# A nanobody against a ubiquitin-like protein from Meloidogyne

How does a binder cover a greasy surface while also satisfying the polar groups around it? That is the problem posed by this ubiquitin-like domain-containing protein from Meloidogyne. The site combines the hydrophobic side chains of I9, I48, V72 and M74 with polar side chains and exposed backbone, which are costly to bury without a partner. Nothing here is measured: all structures and binding effects are computational predictions.

Our target: MPTIELRTITQQSFELEVENSETILQLKQKIAENKGGKDFPVDGQKLIYNGKVLEDNKTIGEVNVAAGKFIVVMVVKKAAPKASVTEATTTSEEKKIYYSRSKKRGDTNK

Our starting nanobody: QVQLVESGGGSVQAGGSLRLSCAASGKLSSNYLVGWFRQAPGKEREGVAALFIRYGLIYYADSVKGRFTVSLDNAKNTVYLQMNSLKPEDTALYYCAALDLSNQGPGSGPSWSYWGQGTQVTVSA

We number each chain sequentially, with no antibody numbering scheme. At the outset, the binder's CDR2 lies across target residues that include I48, V53 and M74, while CDR3 reaches I9, Q11 and F70. Every substitution is in the binder, and each trial is compared with the baseline, the best design so far.

## Trial 1: L101H

We begin with L101H in CDR3, and the predicted effect is negative. Histidine keeps leucine's contacts with target I48 and V72 and the backbone hydrogen bond to G51. But the pose shifts, and binder L33 leaves target I9 and M74. A rigid, polar ring may fit awkwardly here, so the baseline keeps leucine.

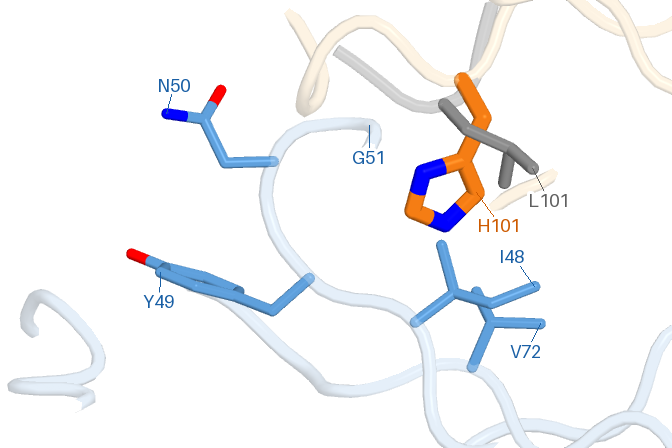
L101H near target I48, G51 and V72, with the old side chain gray, the new one orange and target residues blue. In every panel, a dashed line is a polar contact in that particular model; the text follows the consensus of the predictions, so the two can differ.

## Trial 2: L33M, Y55R and I58F

Combining L33M in CDR1 with Y55R and I58F in CDR2 has a negative predicted effect. Methionine preserves the packing on target I9 and M74, and position 58 remains peripheral. Arginine retains contact with target V53 but gives up tyrosine's hydrogen bond to its backbone and the packing on K52. Binder Y59 also slips off target M74. We cannot single out a cause, and none of the three stays.

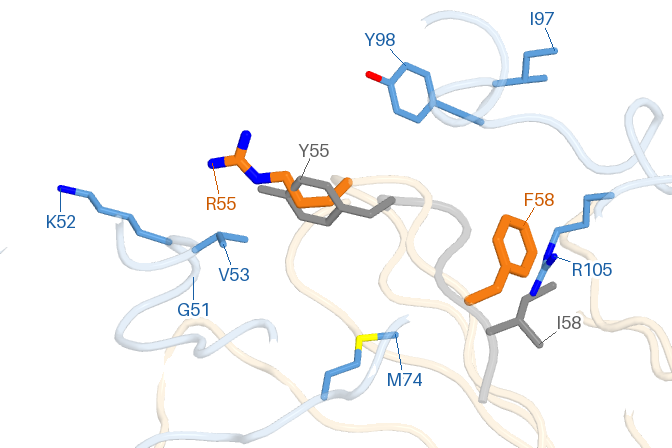
I58F and Y55R, with target K52, V53 and M74.

## Trial 3: S102L and S111T

For S102L and S111T, both in CDR3, the predicted effect is positive. The two serines only graze the target. Leucine now rests against target N50, while threonine hydrogen-bonds to R7 and packs on R7 and F70. Both add nonpolar surface, and threonine does so without sacrificing a hydroxyl. That plausibly outweighs the two hydrogen bonds that binder Q104 loses, and the pair enters the baseline.

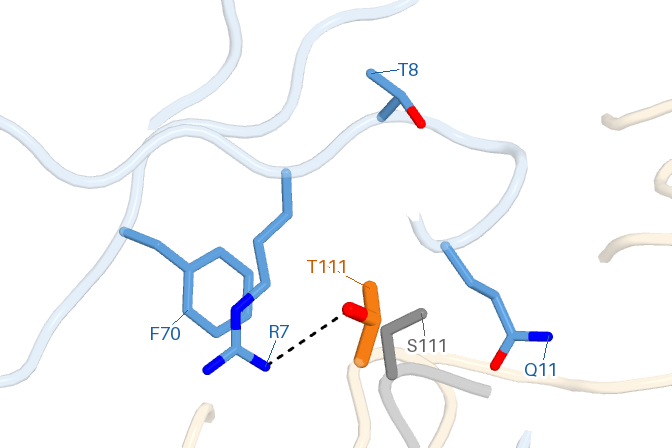
S111T among target R7, T8, Q11 and F70.

## Trial 4: L101R and Y114S

The predicted effect of L101R with Y114S, again in CDR3, is strongly negative. Arginine abandons target I48 for N50, and binder G107 and T111 lose their hydrogen bonds to target R7. A long, charged side chain seems ill suited to the I48 surface. Position 114 makes no lasting target contact either way, but its tyrosine could support the loop, so the blame is uncertain. The baseline stands.

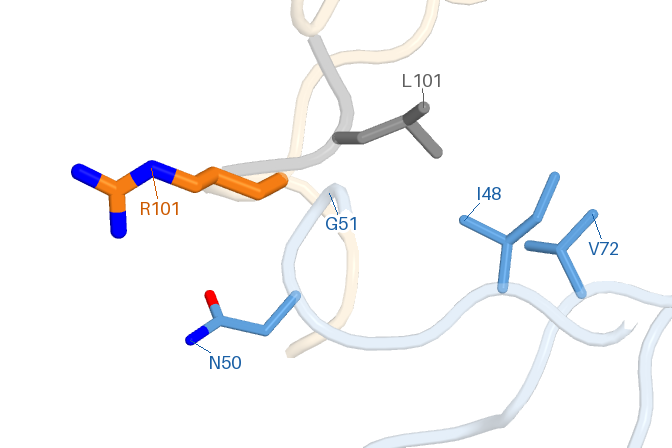
L101R beside target I48, N50 and G51.

## Trial 5: W112F

Next in CDR3 comes W112F, with a positive predicted effect. Tryptophan packs on target I9 and Q11 and hydrogen-bonds to the I9 backbone. Phenylalanine cannot donate that bond, but it still covers I9, and its own backbone bonds to Q11. The smaller ring may let the loop settle differently: binder L99 reaches target F70, and P110 bonds to target R7 as three other bonds to R7 disappear. We carry F112 forward.

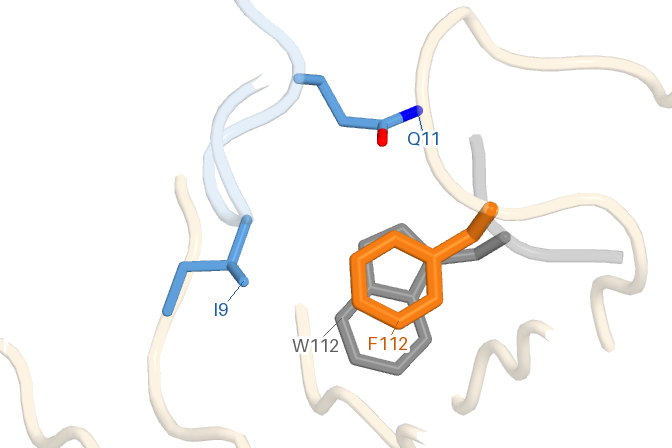
W112F next to target I9 and Q11.

## Trial 6: L101T

With L101T, the predicted effect is positive. Threonine keeps leucine's contact with target I48 and adds backbone-to-backbone hydrogen bonds with N50 and G51. Further along, binder N103 bonds to target K69, and binder Q104 to the backbone of target I48 and F70. Notice that the new bonds at 101 come from the main chain. A short, beta-branched residue probably helps the loop line up with the target, and T101 joins the baseline.

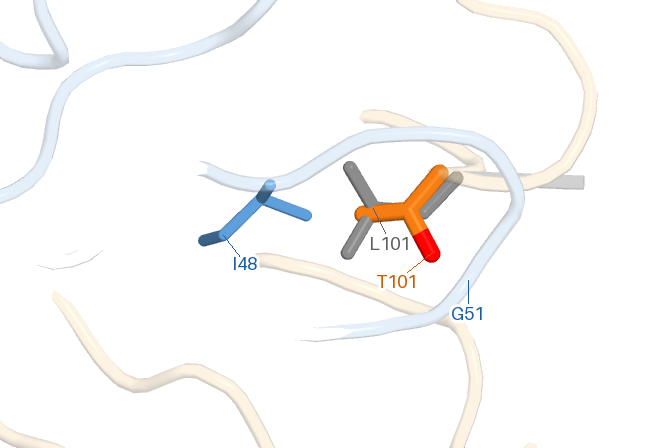
L101T with target I48 and G51, the old binder laid onto the new pose.

## Trial 7: I58T

In CDR2, the predicted effect of I58T is neutral. Both residues merely brush the target around M74 and V76, so making this position polar probably matters little. Isoleucine remains.

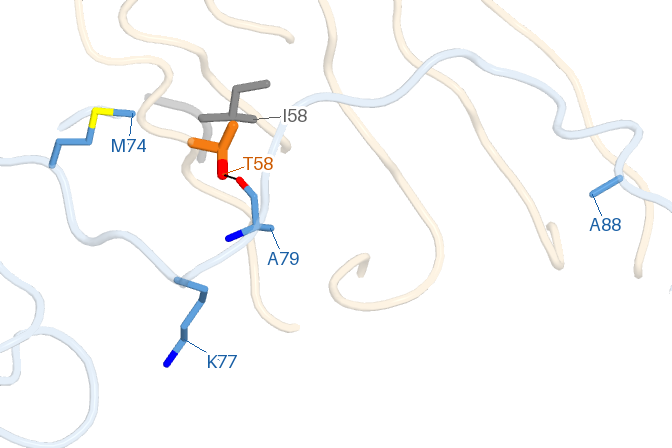
I58T, with target M74 and K77.

## Trial 8: T111Y

T111Y gives a negative predicted effect. By now, binder T111 packs on target R7 and hydrogen-bonds to the T8 backbone, and it engages Q11 through both side chain and main chain. Tyrosine contacts only Q11, by packing and a bond to its backbone, while binder F112 and W115 lose their own Q11 contacts. The ring appears too bulky for this network, and we keep threonine.

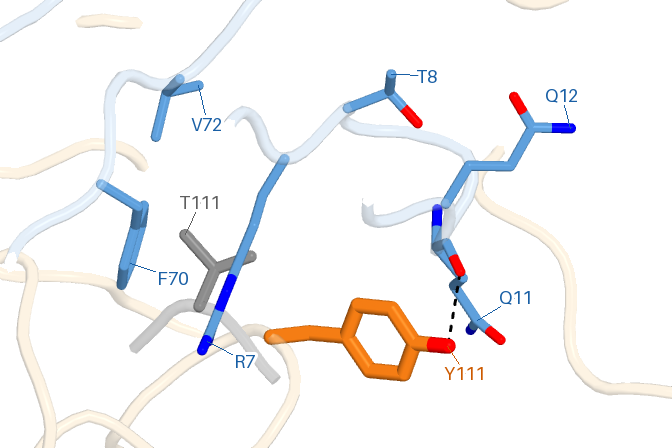
T111Y among target R7, T8, Q11 and F70.

## Trial 9: G56L and T101Y

When G56L in CDR2 accompanies T101Y, the predicted effect is strongly negative. Leucine finds target V85, where glycine has no steady partner. Tyrosine spreads over target I48, G51 and V72, but threonine's backbone bonds to N50 and G51 vanish. The extra packing may come at the expense of backbone alignment, although losing a flexible glycine could also hurt. Neither substitution is kept.

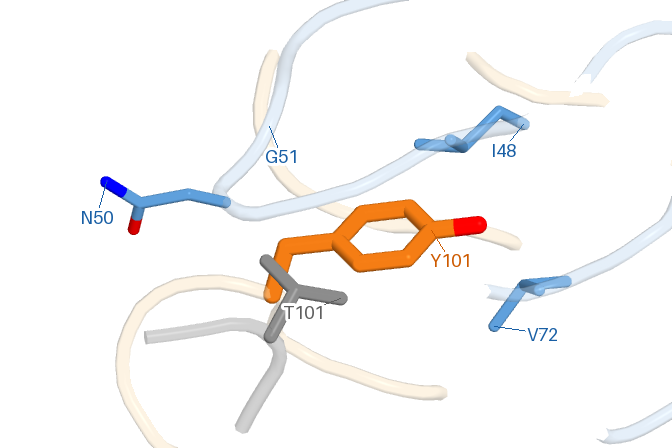
T101Y with target I48, N50, G51 and V72.

## Trial 10: L33I, P106R and S108T

Together, L33I in CDR1 and P106R and S108T in CDR3 have a positive predicted effect. Isoleucine stays on target I9 but loses leucine's contact with M74. Proline's glancing touch on target G68 goes, as does serine's backbone bond to R7, and neither replacement finds a steady partner. The pose shifts, but these contacts do not explain the gain. All three enter the baseline.

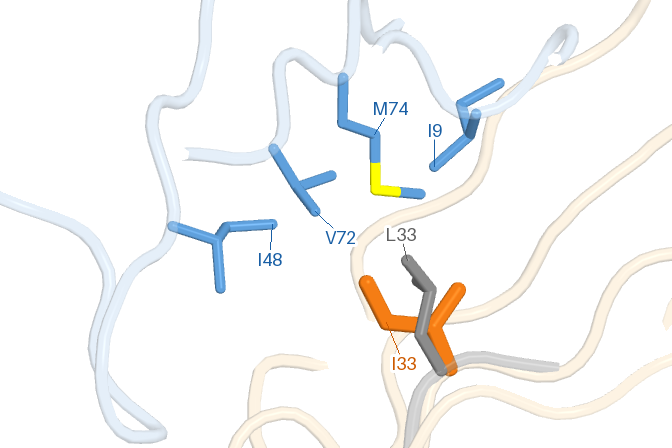
L33I near target I9, I48, V72 and M74.

## Trial 11: L102S and P110G

Now we try L102S and P110G in CDR3, and the predicted effect is neutral. Serine scarcely reaches target N50, where leucine packs. Glycine loses proline's packing on target Q11 but preserves the backbone bond to R7. These two side-chain contacts seem dispensable in this setting, though the baseline does not change.

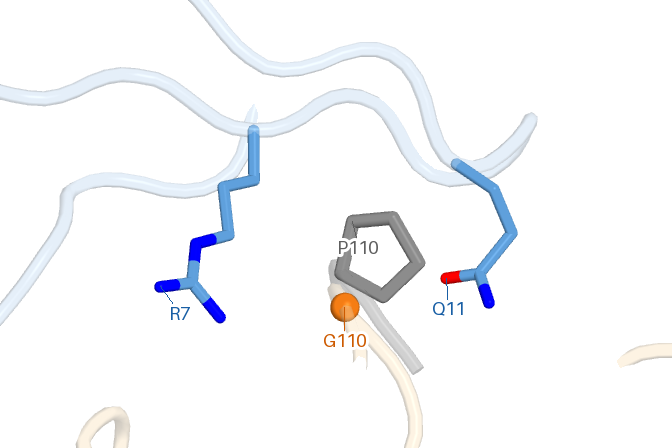
P110G with target R7 and Q11, the old binder laid onto the new pose.

## Trial 12: T111N

The predicted effect of T111N is negative. Asparagine still packs on target R7 and bonds to the T8 backbone, but it only rests against Q11, without threonine's hydrogen bonds. Binder F112 loses its bond to target Q11 too. A new salt bridge between binder R106 and target E15 apparently cannot compensate, so T111 stays.

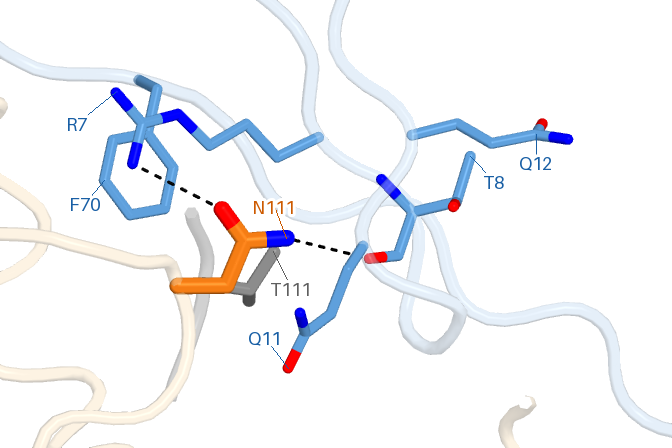
T111N near target R7, T8 and Q11, the old binder laid onto the new pose.

## Trial 13: T111Q

For T111Q, the predicted effect is also negative. The longer amide packs on target R7, Q11 and F70 and keeps the T8 backbone bond, but again threonine's bonds to Q11 are missing. Binder F37 also leaves target T10. Polarity alone seems insufficient, which suggests that threonine's compact shape and hydroxyl placement matter. It remains in the baseline.

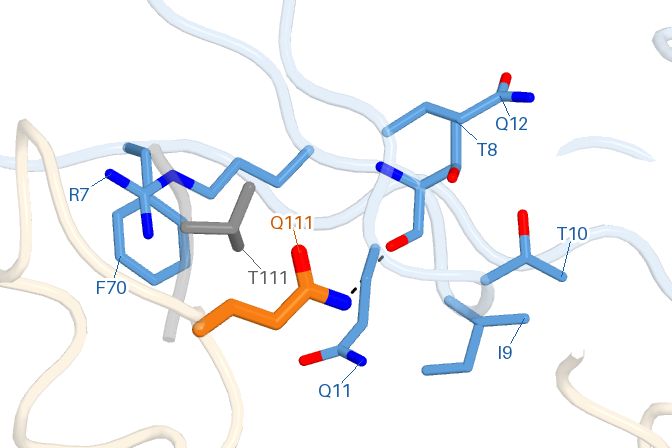
T111Q among target R7, T8, Q11 and F70.

## Trial 14: Y55S

Back in CDR2, Y55S has a neutral predicted effect. Tyrosine packs on target K52 and V53 and bonds to the V53 backbone, whereas serine hardly reaches V53. Those contacts apparently contribute little, which cautions us against blaming their loss for the result of trial 2. We retain Y55.

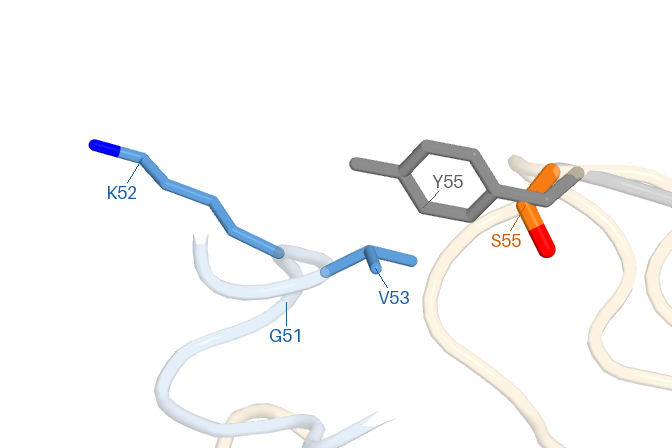
Y55S beside target G51, K52 and V53.

## Trial 15: Y59R

With Y59R, also in CDR2, the predicted effect is again neutral. Arginine keeps tyrosine's contact with target I9, presumably through its aliphatic stem, but loses T10 and M74. A new backbone bond from binder G109 to target R7 may offset that loss. The baseline keeps tyrosine.

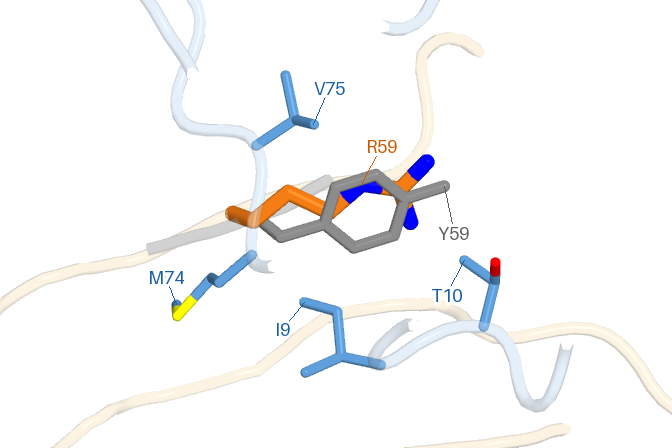
Y59R with target I9, T10 and M74.

## Trial 16: R54H

R54H in CDR2 is neutral in its predicted effect. Arginine hydrogen-bonds to the backbone of target G51; histidine loses that bond and only grazes target I97 and Y98 in a shifted pose. The bond appears optional, but with no gain, R54 stays.

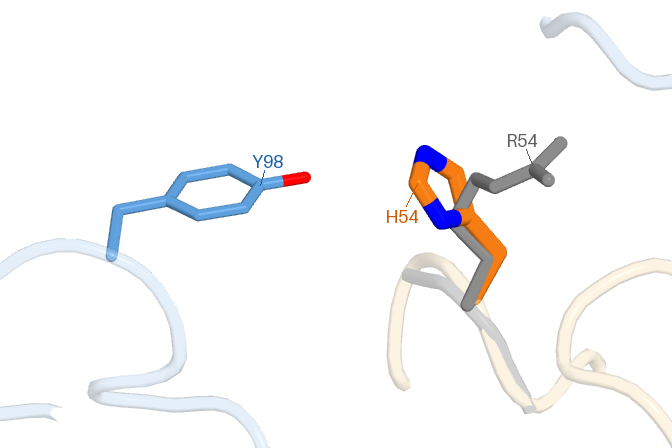
R54H with target Y98, the old binder laid onto the new pose.

## Trial 17: I33T, L57M and F112V

Here I33T, L57M and F112V alter all three CDRs, and the predicted effect is strongly negative. Threonine still meets target I9, and methionine adds V53 to leucine's contacts with K46, M74 and V76. Valine, however, loses phenylalanine's hold on target I9 and Q11, and binder T111 loses its contact with target R7 and bonds to T8 and Q11. Removing the ring is a plausible cause, though this trial does not isolate it. We discard all three.

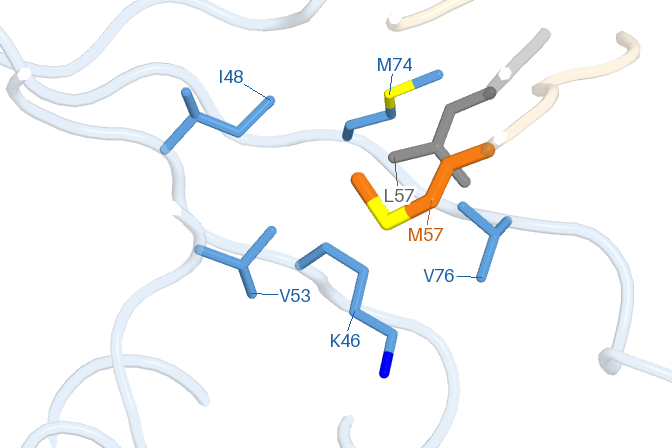
L57M among target K46, V53, M74 and V76.

## What this target wants

The best design is the baseline from trial 10, carrying L33I, L101T, S102L, P106R, S108T, S111T and W112F. Its predicted binding is far better than that of the starting nanobody, and its modelled interface is confident.

Our final sequence: QVQLVESGGGSVQAGGSLRLSCAASGKLSSNYIVGWFRQAPGKEREGVAALFIRYGLIYYADSVKGRFTVSLDNAKNTVYLQMNSLKPEDTALYYCAALDTLNQGRGTGPTFSYWGQGTQVTVSA

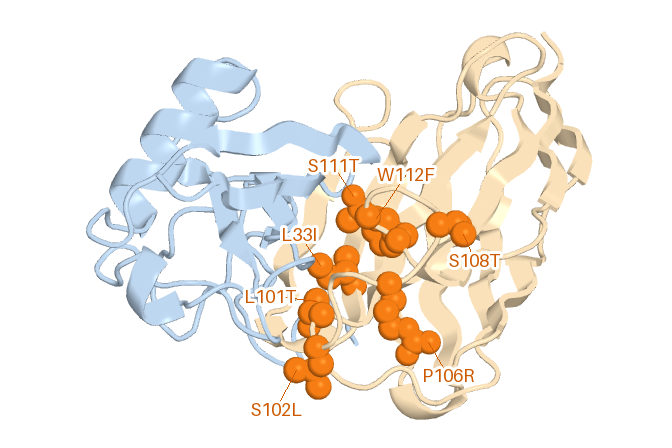
The final complex, with the target pale blue, the binder pale orange and side chains that differ from the start as orange spheres.

The predictions favor a CDR3 that fits closely against the target's backbone. At binder position 101, that means a compact threonine on target I48, with main-chain bonds to N50 and G51. At 111, it means another threonine, linking target R7, T8 and Q11. At 112, phenylalanine over target I9 is preferred to tryptophan.

Around these, binder Q104 bonds to the backbone of target I48 and F70, and binder F52 and L57 provide hydrophobic cover around target M74. Their individual importance remains untested. Binder positions 54, 55, 58 and 59 each tolerate a change in chemistry, as do 102 and 110 together.

The predictions argue against histidine at 101 and against tyrosine or amides at 111. Arginine or tyrosine at 101 and valine at 112 also look risky, although each appears only alongside other substitutions. On this site, they favor side chains that cover the hydrophobic surface while leaving the loop room to make its hydrogen bonds.